User: The binder covers a largely helical, partly hydrophobic surface of an ArsR-family transcriptional regulator from Sphingomonas.

Target: MTKHRHQLAALDSDFLKVLAGRTRIMLLWELYEGEKSVGDVAKAINIQDTAASQQLSILKAAGLVSTRREGQRTFYSLVNEDARQLLAAVREMTMKSEAEAVE

Starting minibinder: HLSPAEKAARLPELLEAIETLELILPVFENYRRKTPGKPGPRGRKAERLARIVRRAIRDIKKEAAQ

Predicted structure:
């Protein structure tokens, strides 16, 4: 990601259509916590491995996640900075709204 | 051009994205409303994200209406 781009510039409607799919947003939330294998993320959101793999492939093609192989296992990680910032903002602003600002 | 069957299959995906984004949008809008005064960096980010999400919802609804 270049420093000359405005932050969040990649978040257009085409990108958000991919991100905001119900299963895909759930996968992104799990990967926000850290990289996971297909099996681990599928278990975390209670879907079949094949369904998770299909959705993760869509996310990879859109540039939201990347893979790392370790033996026969494939690990996915959230790598898109604009998507990461969107998810972080949702979490932070939800937590602040519920707890009221301490400071 | 999408066939009629392809358009029918795409509509549920578009509606799902709209539903998700409409759940996300108030997070940003309510955050700004609850932090009055001169916006800091988080307030400005909330305003930008709200604008981005609103525009995306509008564009996706337009596509779904085709």
């Amino acid at each position: 990601m270049t420093k000359h781009r405005h932050q969040l510039a990649a978040l257009d409607s085409d990108f958000l259509k991919v991100l905001a799919g119900r299963t895909r947003i759930m996968l992104l939330w799990e990967l926000y916590e850290g990289e996971k294998s297909v099996g681990d993320v599928a278990k975390a959101i209670n879907i079949q491995d094949t369904a998770a793999s299909q959705q993760l492939s869509i996310l990879k093609a859109a540039g939201l996640v990347s893979t790392r192989r370790e033996g026969q296992r494939t690990f996915y990680s959230l790598v898109n900075e604009d998507a990461r910032q969107l998810l972080a903002a949702v979490r932070e602003m939800t937590m602040k709204s519920e707890a009221e600002a301490v400071e | 051009h999408l066939s009629p069957a392809e358009k029918a299959a795409r509509l549920p995906e578009l509606l799902e994205a709209i539903e998700t984004l409409e759940l996300i949008l108030p997070v940003f809008e309510n955050y700004r409303r609850k932090t009055p005064g001169k916006p800091g960096p988080r307030g400005r980010k909330a305003e930008r994200l709200a604008r981005i999400v609103r525009r995306a919802i509008r564009d996706i609804k337009k596509e779904a209406a085709q």

How do they fit together?

Advisor: The binder's two helices lie across the target's N-terminal loop, the helical stretches from S13 to I25, and the helix bearing L86 and M93. All structures and binding effects here are predicted, not measured. Each design alters the parent, the best binder so far.

User: What does R42P+A56V do?

Advisor: It is predicted to bind far worse, with no reliable placement. Binder R42 grazes target E92 and M93, while A56 nestles against target S13 and L16. Proline may disrupt the second helix, or valine may crowd the interface.

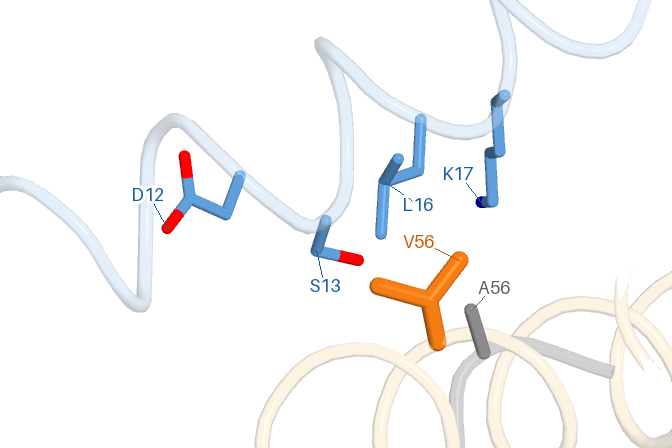
A56V near target S13 and L16, with the old side chain gray, the new orange and the target blue. Only one of the repeated predictions is pictured each time, with dashes for its possible hydrogen bonds; the description keeps to bonds found in a majority of the models.

User: And R48L?

Advisor: Predicted binding is essentially unchanged, so the parent stays. Arginine hydrogen-bonds to the backbone of target Q7 and touches L8. Leucine only packs against them, suggesting the bond is dispensable.

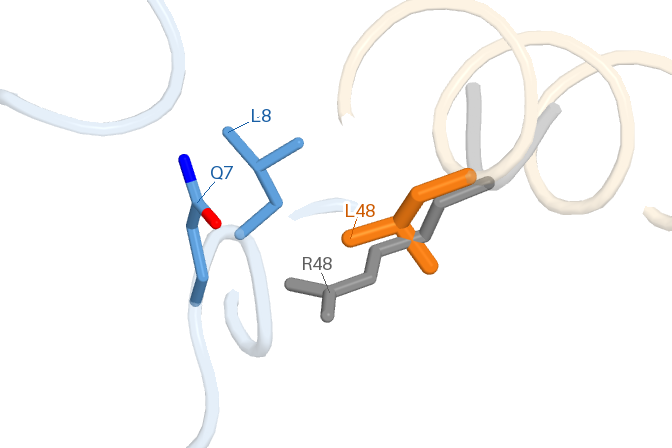
R48L beside target Q7 and L8.

User: What about E16K+I24V?

Advisor: The modelled interaction gets much weaker, leaving the fit uncertain. Binder E16 hydrogen-bonds to the backbone of target R22, and I24 brushes target V90. Lysine may repel R22, and valine has less reach, but their effects aren't separable.

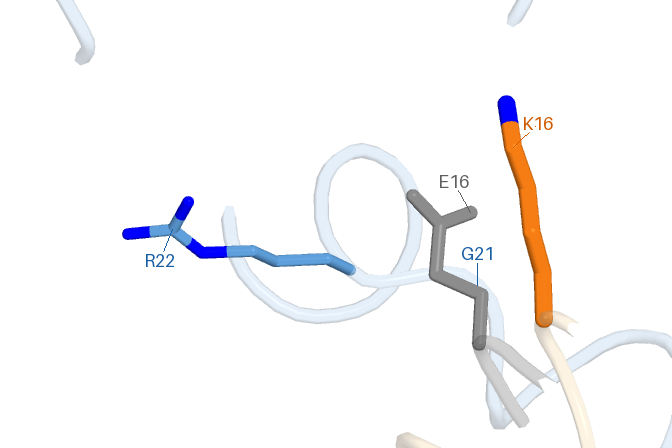
E16K near target G21 and R22.

User: How does R42Y+I60L fare?

Advisor: It is expected to be a far weaker binder, without a dependable pose. In the parent, R42 skims target E92 and M93, and I60 rests on target K17. Either the lost charge or the altered branching could matter.

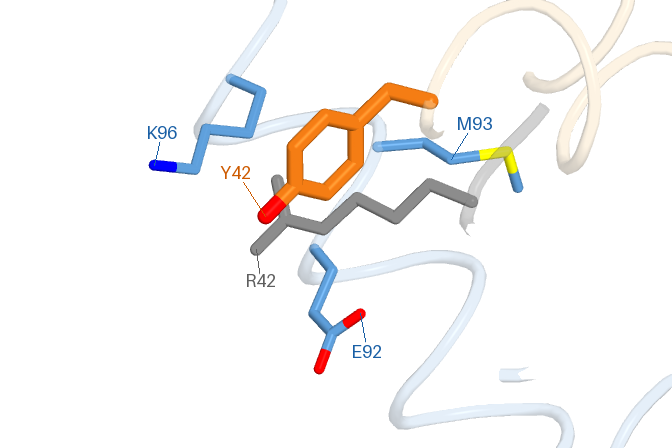
R42Y near target E92, M93 and K96.

User: And Y31M?

Advisor: This swap is computed to be highly unfavorable, and the binder's position becomes unclear. The tyrosine lies against target M93 and K96, where flexible methionine probably cannot replace a broad, rigid ring.

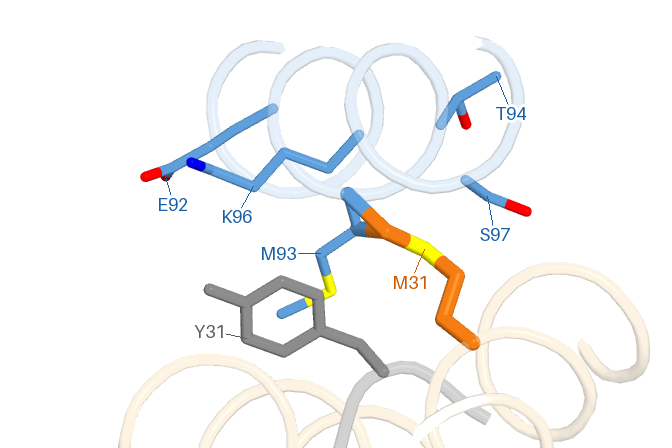
Y31M beside target M93 and K96.

User: What happens with H1S?

Advisor: Predicted binding is improved, making this the parent. Neither residue at the binder's tip touches the target consistently, so contacts don't explain the gain.

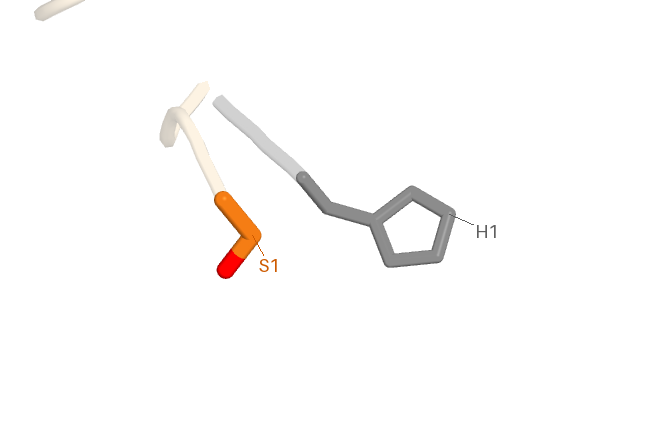
H1S, with no target residue close enough to draw.

User: And P26R?

Advisor: The modelled interaction gets stronger, and P26R joins H1S in the parent. Neither side chain has a lasting target contact. Removing proline may steady the binder's first helix by restoring a backbone hydrogen-bond donor.

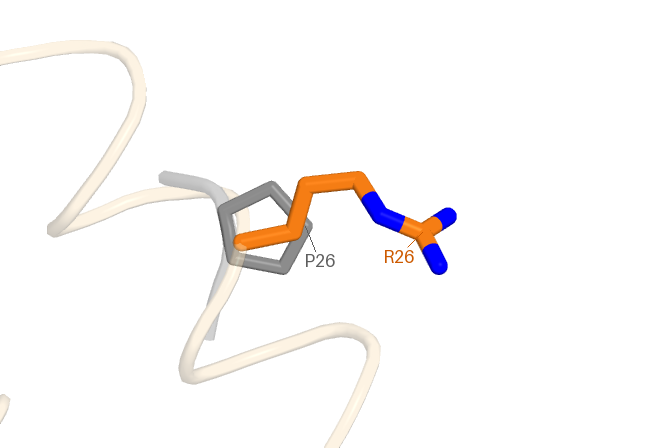
P26R, with no target residue within drawing range.

User: What about Y31V+A56Q?

Advisor: Predicted binding is sharply reduced, and no trustworthy arrangement emerges. Valine removes the ring covering target M93, while glutamine adds bulk where alanine meets target S13 and L16. Either could be responsible.

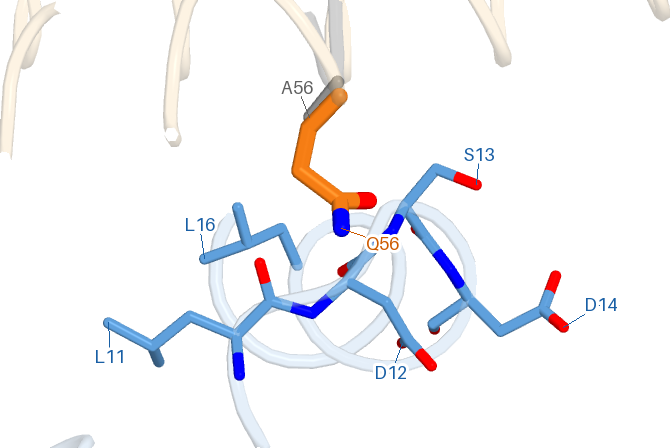
A56Q laid onto the parent's pose, near target S13 and L16.

User: How about L14F+F28Y?

Advisor: The pair is predicted to bind much worse, with its placement unresolved. Binder L14 leans on target K17, and F28 sits among target L86, A89, V90 and M93. A hydroxyl may suit that nonpolar patch poorly, though the bulkier F14 could also interfere.

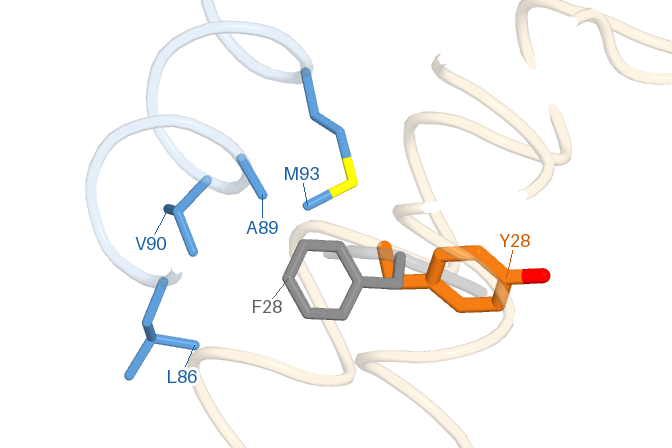
F28Y among target L86, A89, V90 and M93.

User: And F28L alone?

Advisor: It is computed to be strongly unfavorable. Leucine keeps target M93 but loses L86, A89 and V90. Binder L49 picks up L86, yet that apparently cannot compensate for the ring's coverage.

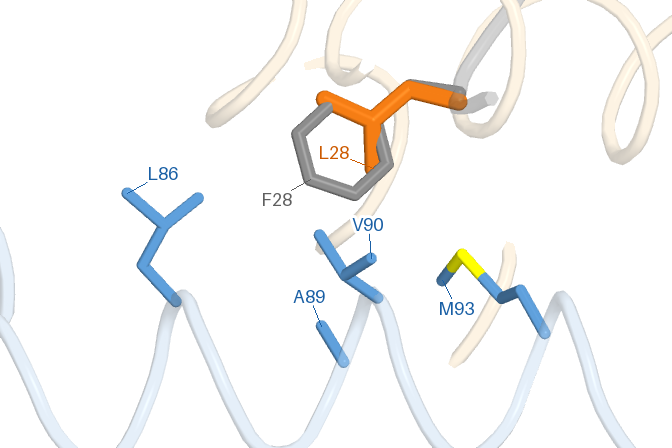
F28L facing target L86, A89, V90 and M93.

User: What does R48V+I52K give?

Advisor: Predicted binding stays about level, and neither swap is kept. Valine loses the hydrogen bond to target Q7 and scarcely reaches L8. Lysine preserves isoleucine's packing on target L8 and L11 and bonds to the L8 backbone, so losses and gains may cancel.

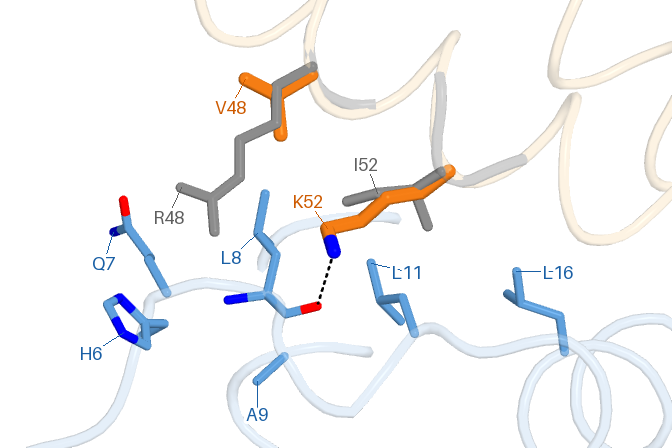
R48V+I52K beside target Q7, L8 and L11.

User: And I24M+K45L?

Advisor: This design is expected to be a stronger binder and becomes the parent. Where isoleucine meets only target V90, methionine also reaches I25 and L86. Binder position 45 trades a glancing contact with target Q85 for leucine packing on M93. Elsewhere, binder E13 forms a salt bridge with target R24, and L49 meets target L86. Fuller hydrophobic coverage plausibly helps, though neither swap can be credited alone.

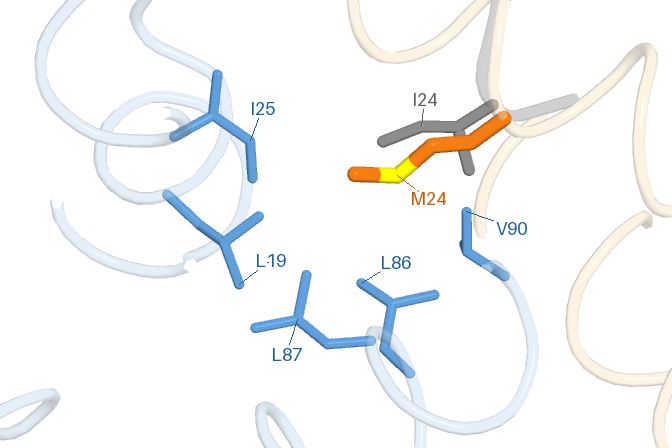
I24M near target I25, L86 and V90.

User: What about R48Y?

Advisor: The modelled interaction gets weaker. Tyrosine touches target L8 but gives up Q7, and binder L49 loses L8. Since leucine is tolerated without the hydrogen bond, the likelier problem is a ring disturbing packing along this loop.

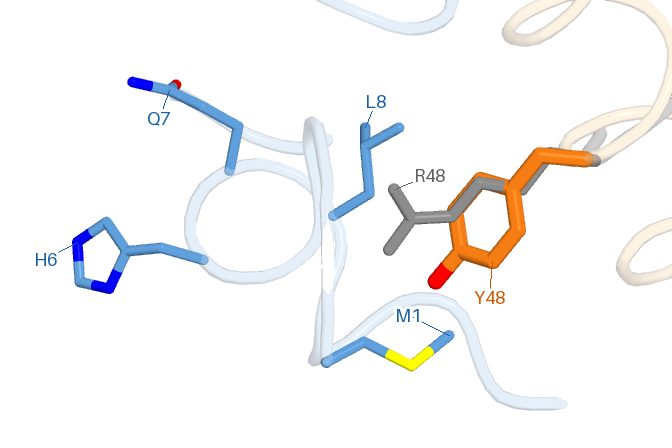
R48Y beside target H6, Q7 and L8.

User: And K34L?

Advisor: Predicted binding barely moves, so lysine stays. It has no persistent contact in this parent, whereas leucine touches target S97 and E100. These polar neighbors probably offer a hydrophobic side chain little.

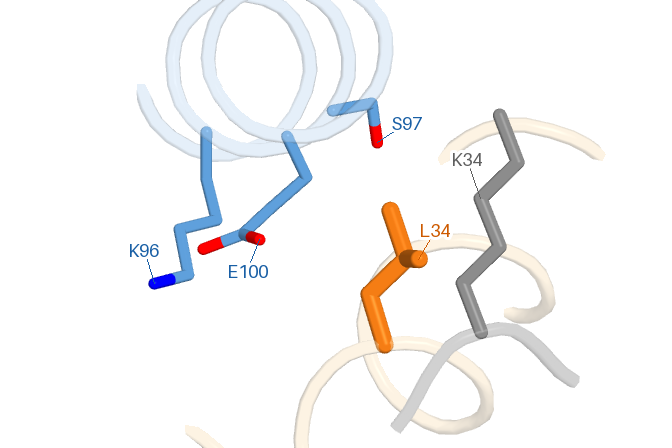
K34L near target K96, S97 and E100.

User: How does T20I fare?

Advisor: It is predicted to bind about as well, and is not adopted. Threonine hydrogen-bonds to the backbone of target A20 and packs against A20 and I25. Isoleucine touches A20 and G21, while binder E16 gains a salt bridge with target R22, perhaps offsetting the lost bond.

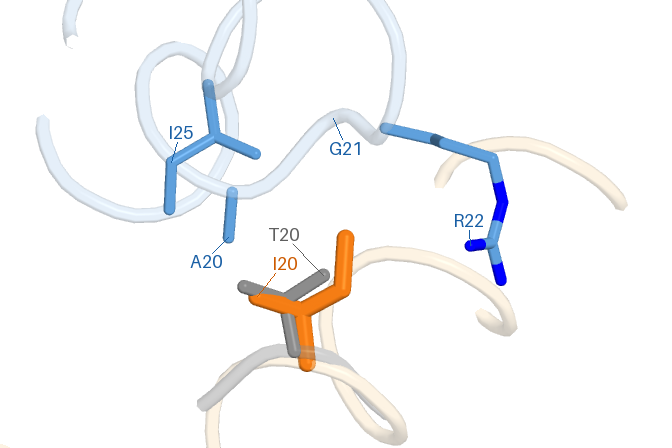
T20I near target A20, G21 and I25.

User: What does R42K do?

Advisor: The swap is computed to be roughly neutral, and arginine remains. In this parent it forms a salt bridge with target E92, whereas lysine lies against M93. Binder E16 again pairs with target R22. The E92 bridge itself seems replaceable.

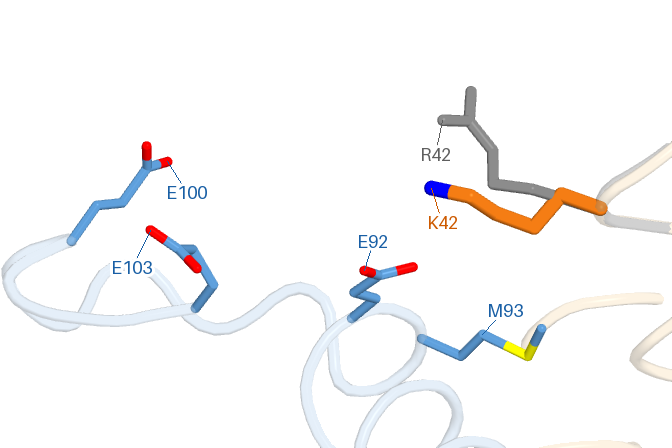
R42K near target E92 and M93.

User: And R42Y by itself?

Advisor: Predicted binding is reduced, so the parent stands. Tyrosine touches target E92 without a salt bridge, and the binder's E13 and A17 lose target R24 and A20, respectively. Given lysine's result, a flexible, positive side chain probably suits this acidic neighborhood better.

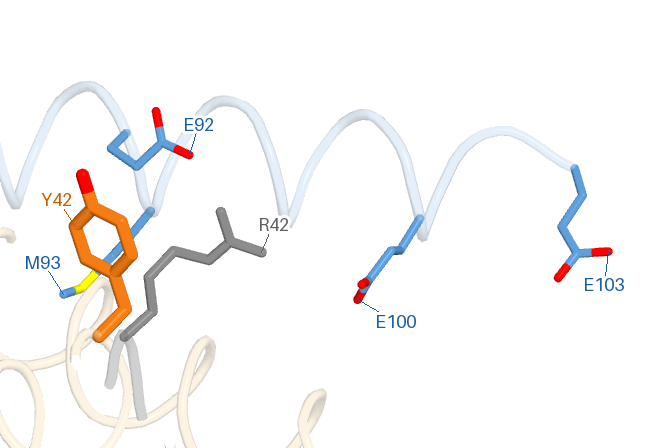
R42Y near target E92, M93 and E100.

User: Which design comes out best?

Advisor: The one carrying H1S+I24M+P26R+K45L, which has a confidently modelled interface and is predicted to bind far better than the start.

Its sequence: SLSPAEKAARLPELLEAIETLELMLRVFENYRRKTPGKPGPRGRLAERLARIVRRAIRDIKKEAAQ

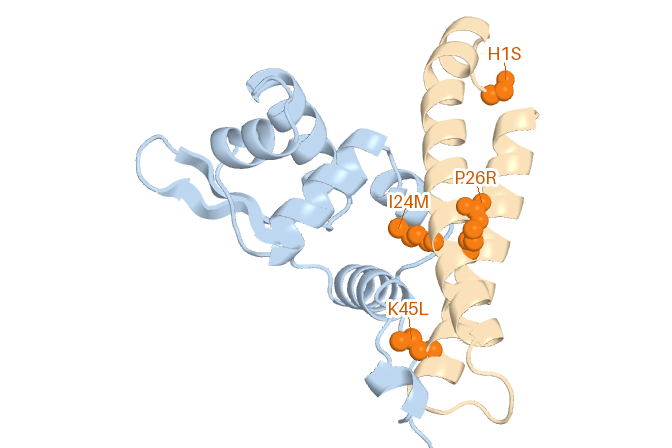
The final complex, with the target pale blue, the binder pale orange and the changed side chains as orange spheres.

User: What does this target want from a binder?

Advisor: The predictions favor broad hydrophobic coverage of target I25, L86, A89, V90 and M93. Binder F28 and Y31 have the clearest support, since replacing either ring with the nonaromatic residue tried is very costly. M24 and L45 are favored as a pair, and a positive residue at binder position 42 suits the area around target E92.

Along the target's N-terminal loop, binder positions 48 and 52 tolerate some variety while staying against L8 and L11. Binder positions 20 and 34 also accept the hydrophobic swaps tried, without predicted gain. Away from the interface, the predictions favor serine at binder position 1 and arginine over proline at 26.

They disfavor tyrosine at binder positions 42 and 48. Keeping binder A56 small and E16 acidic beside target R22 also looks prudent, although that evidence comes only from paired swaps.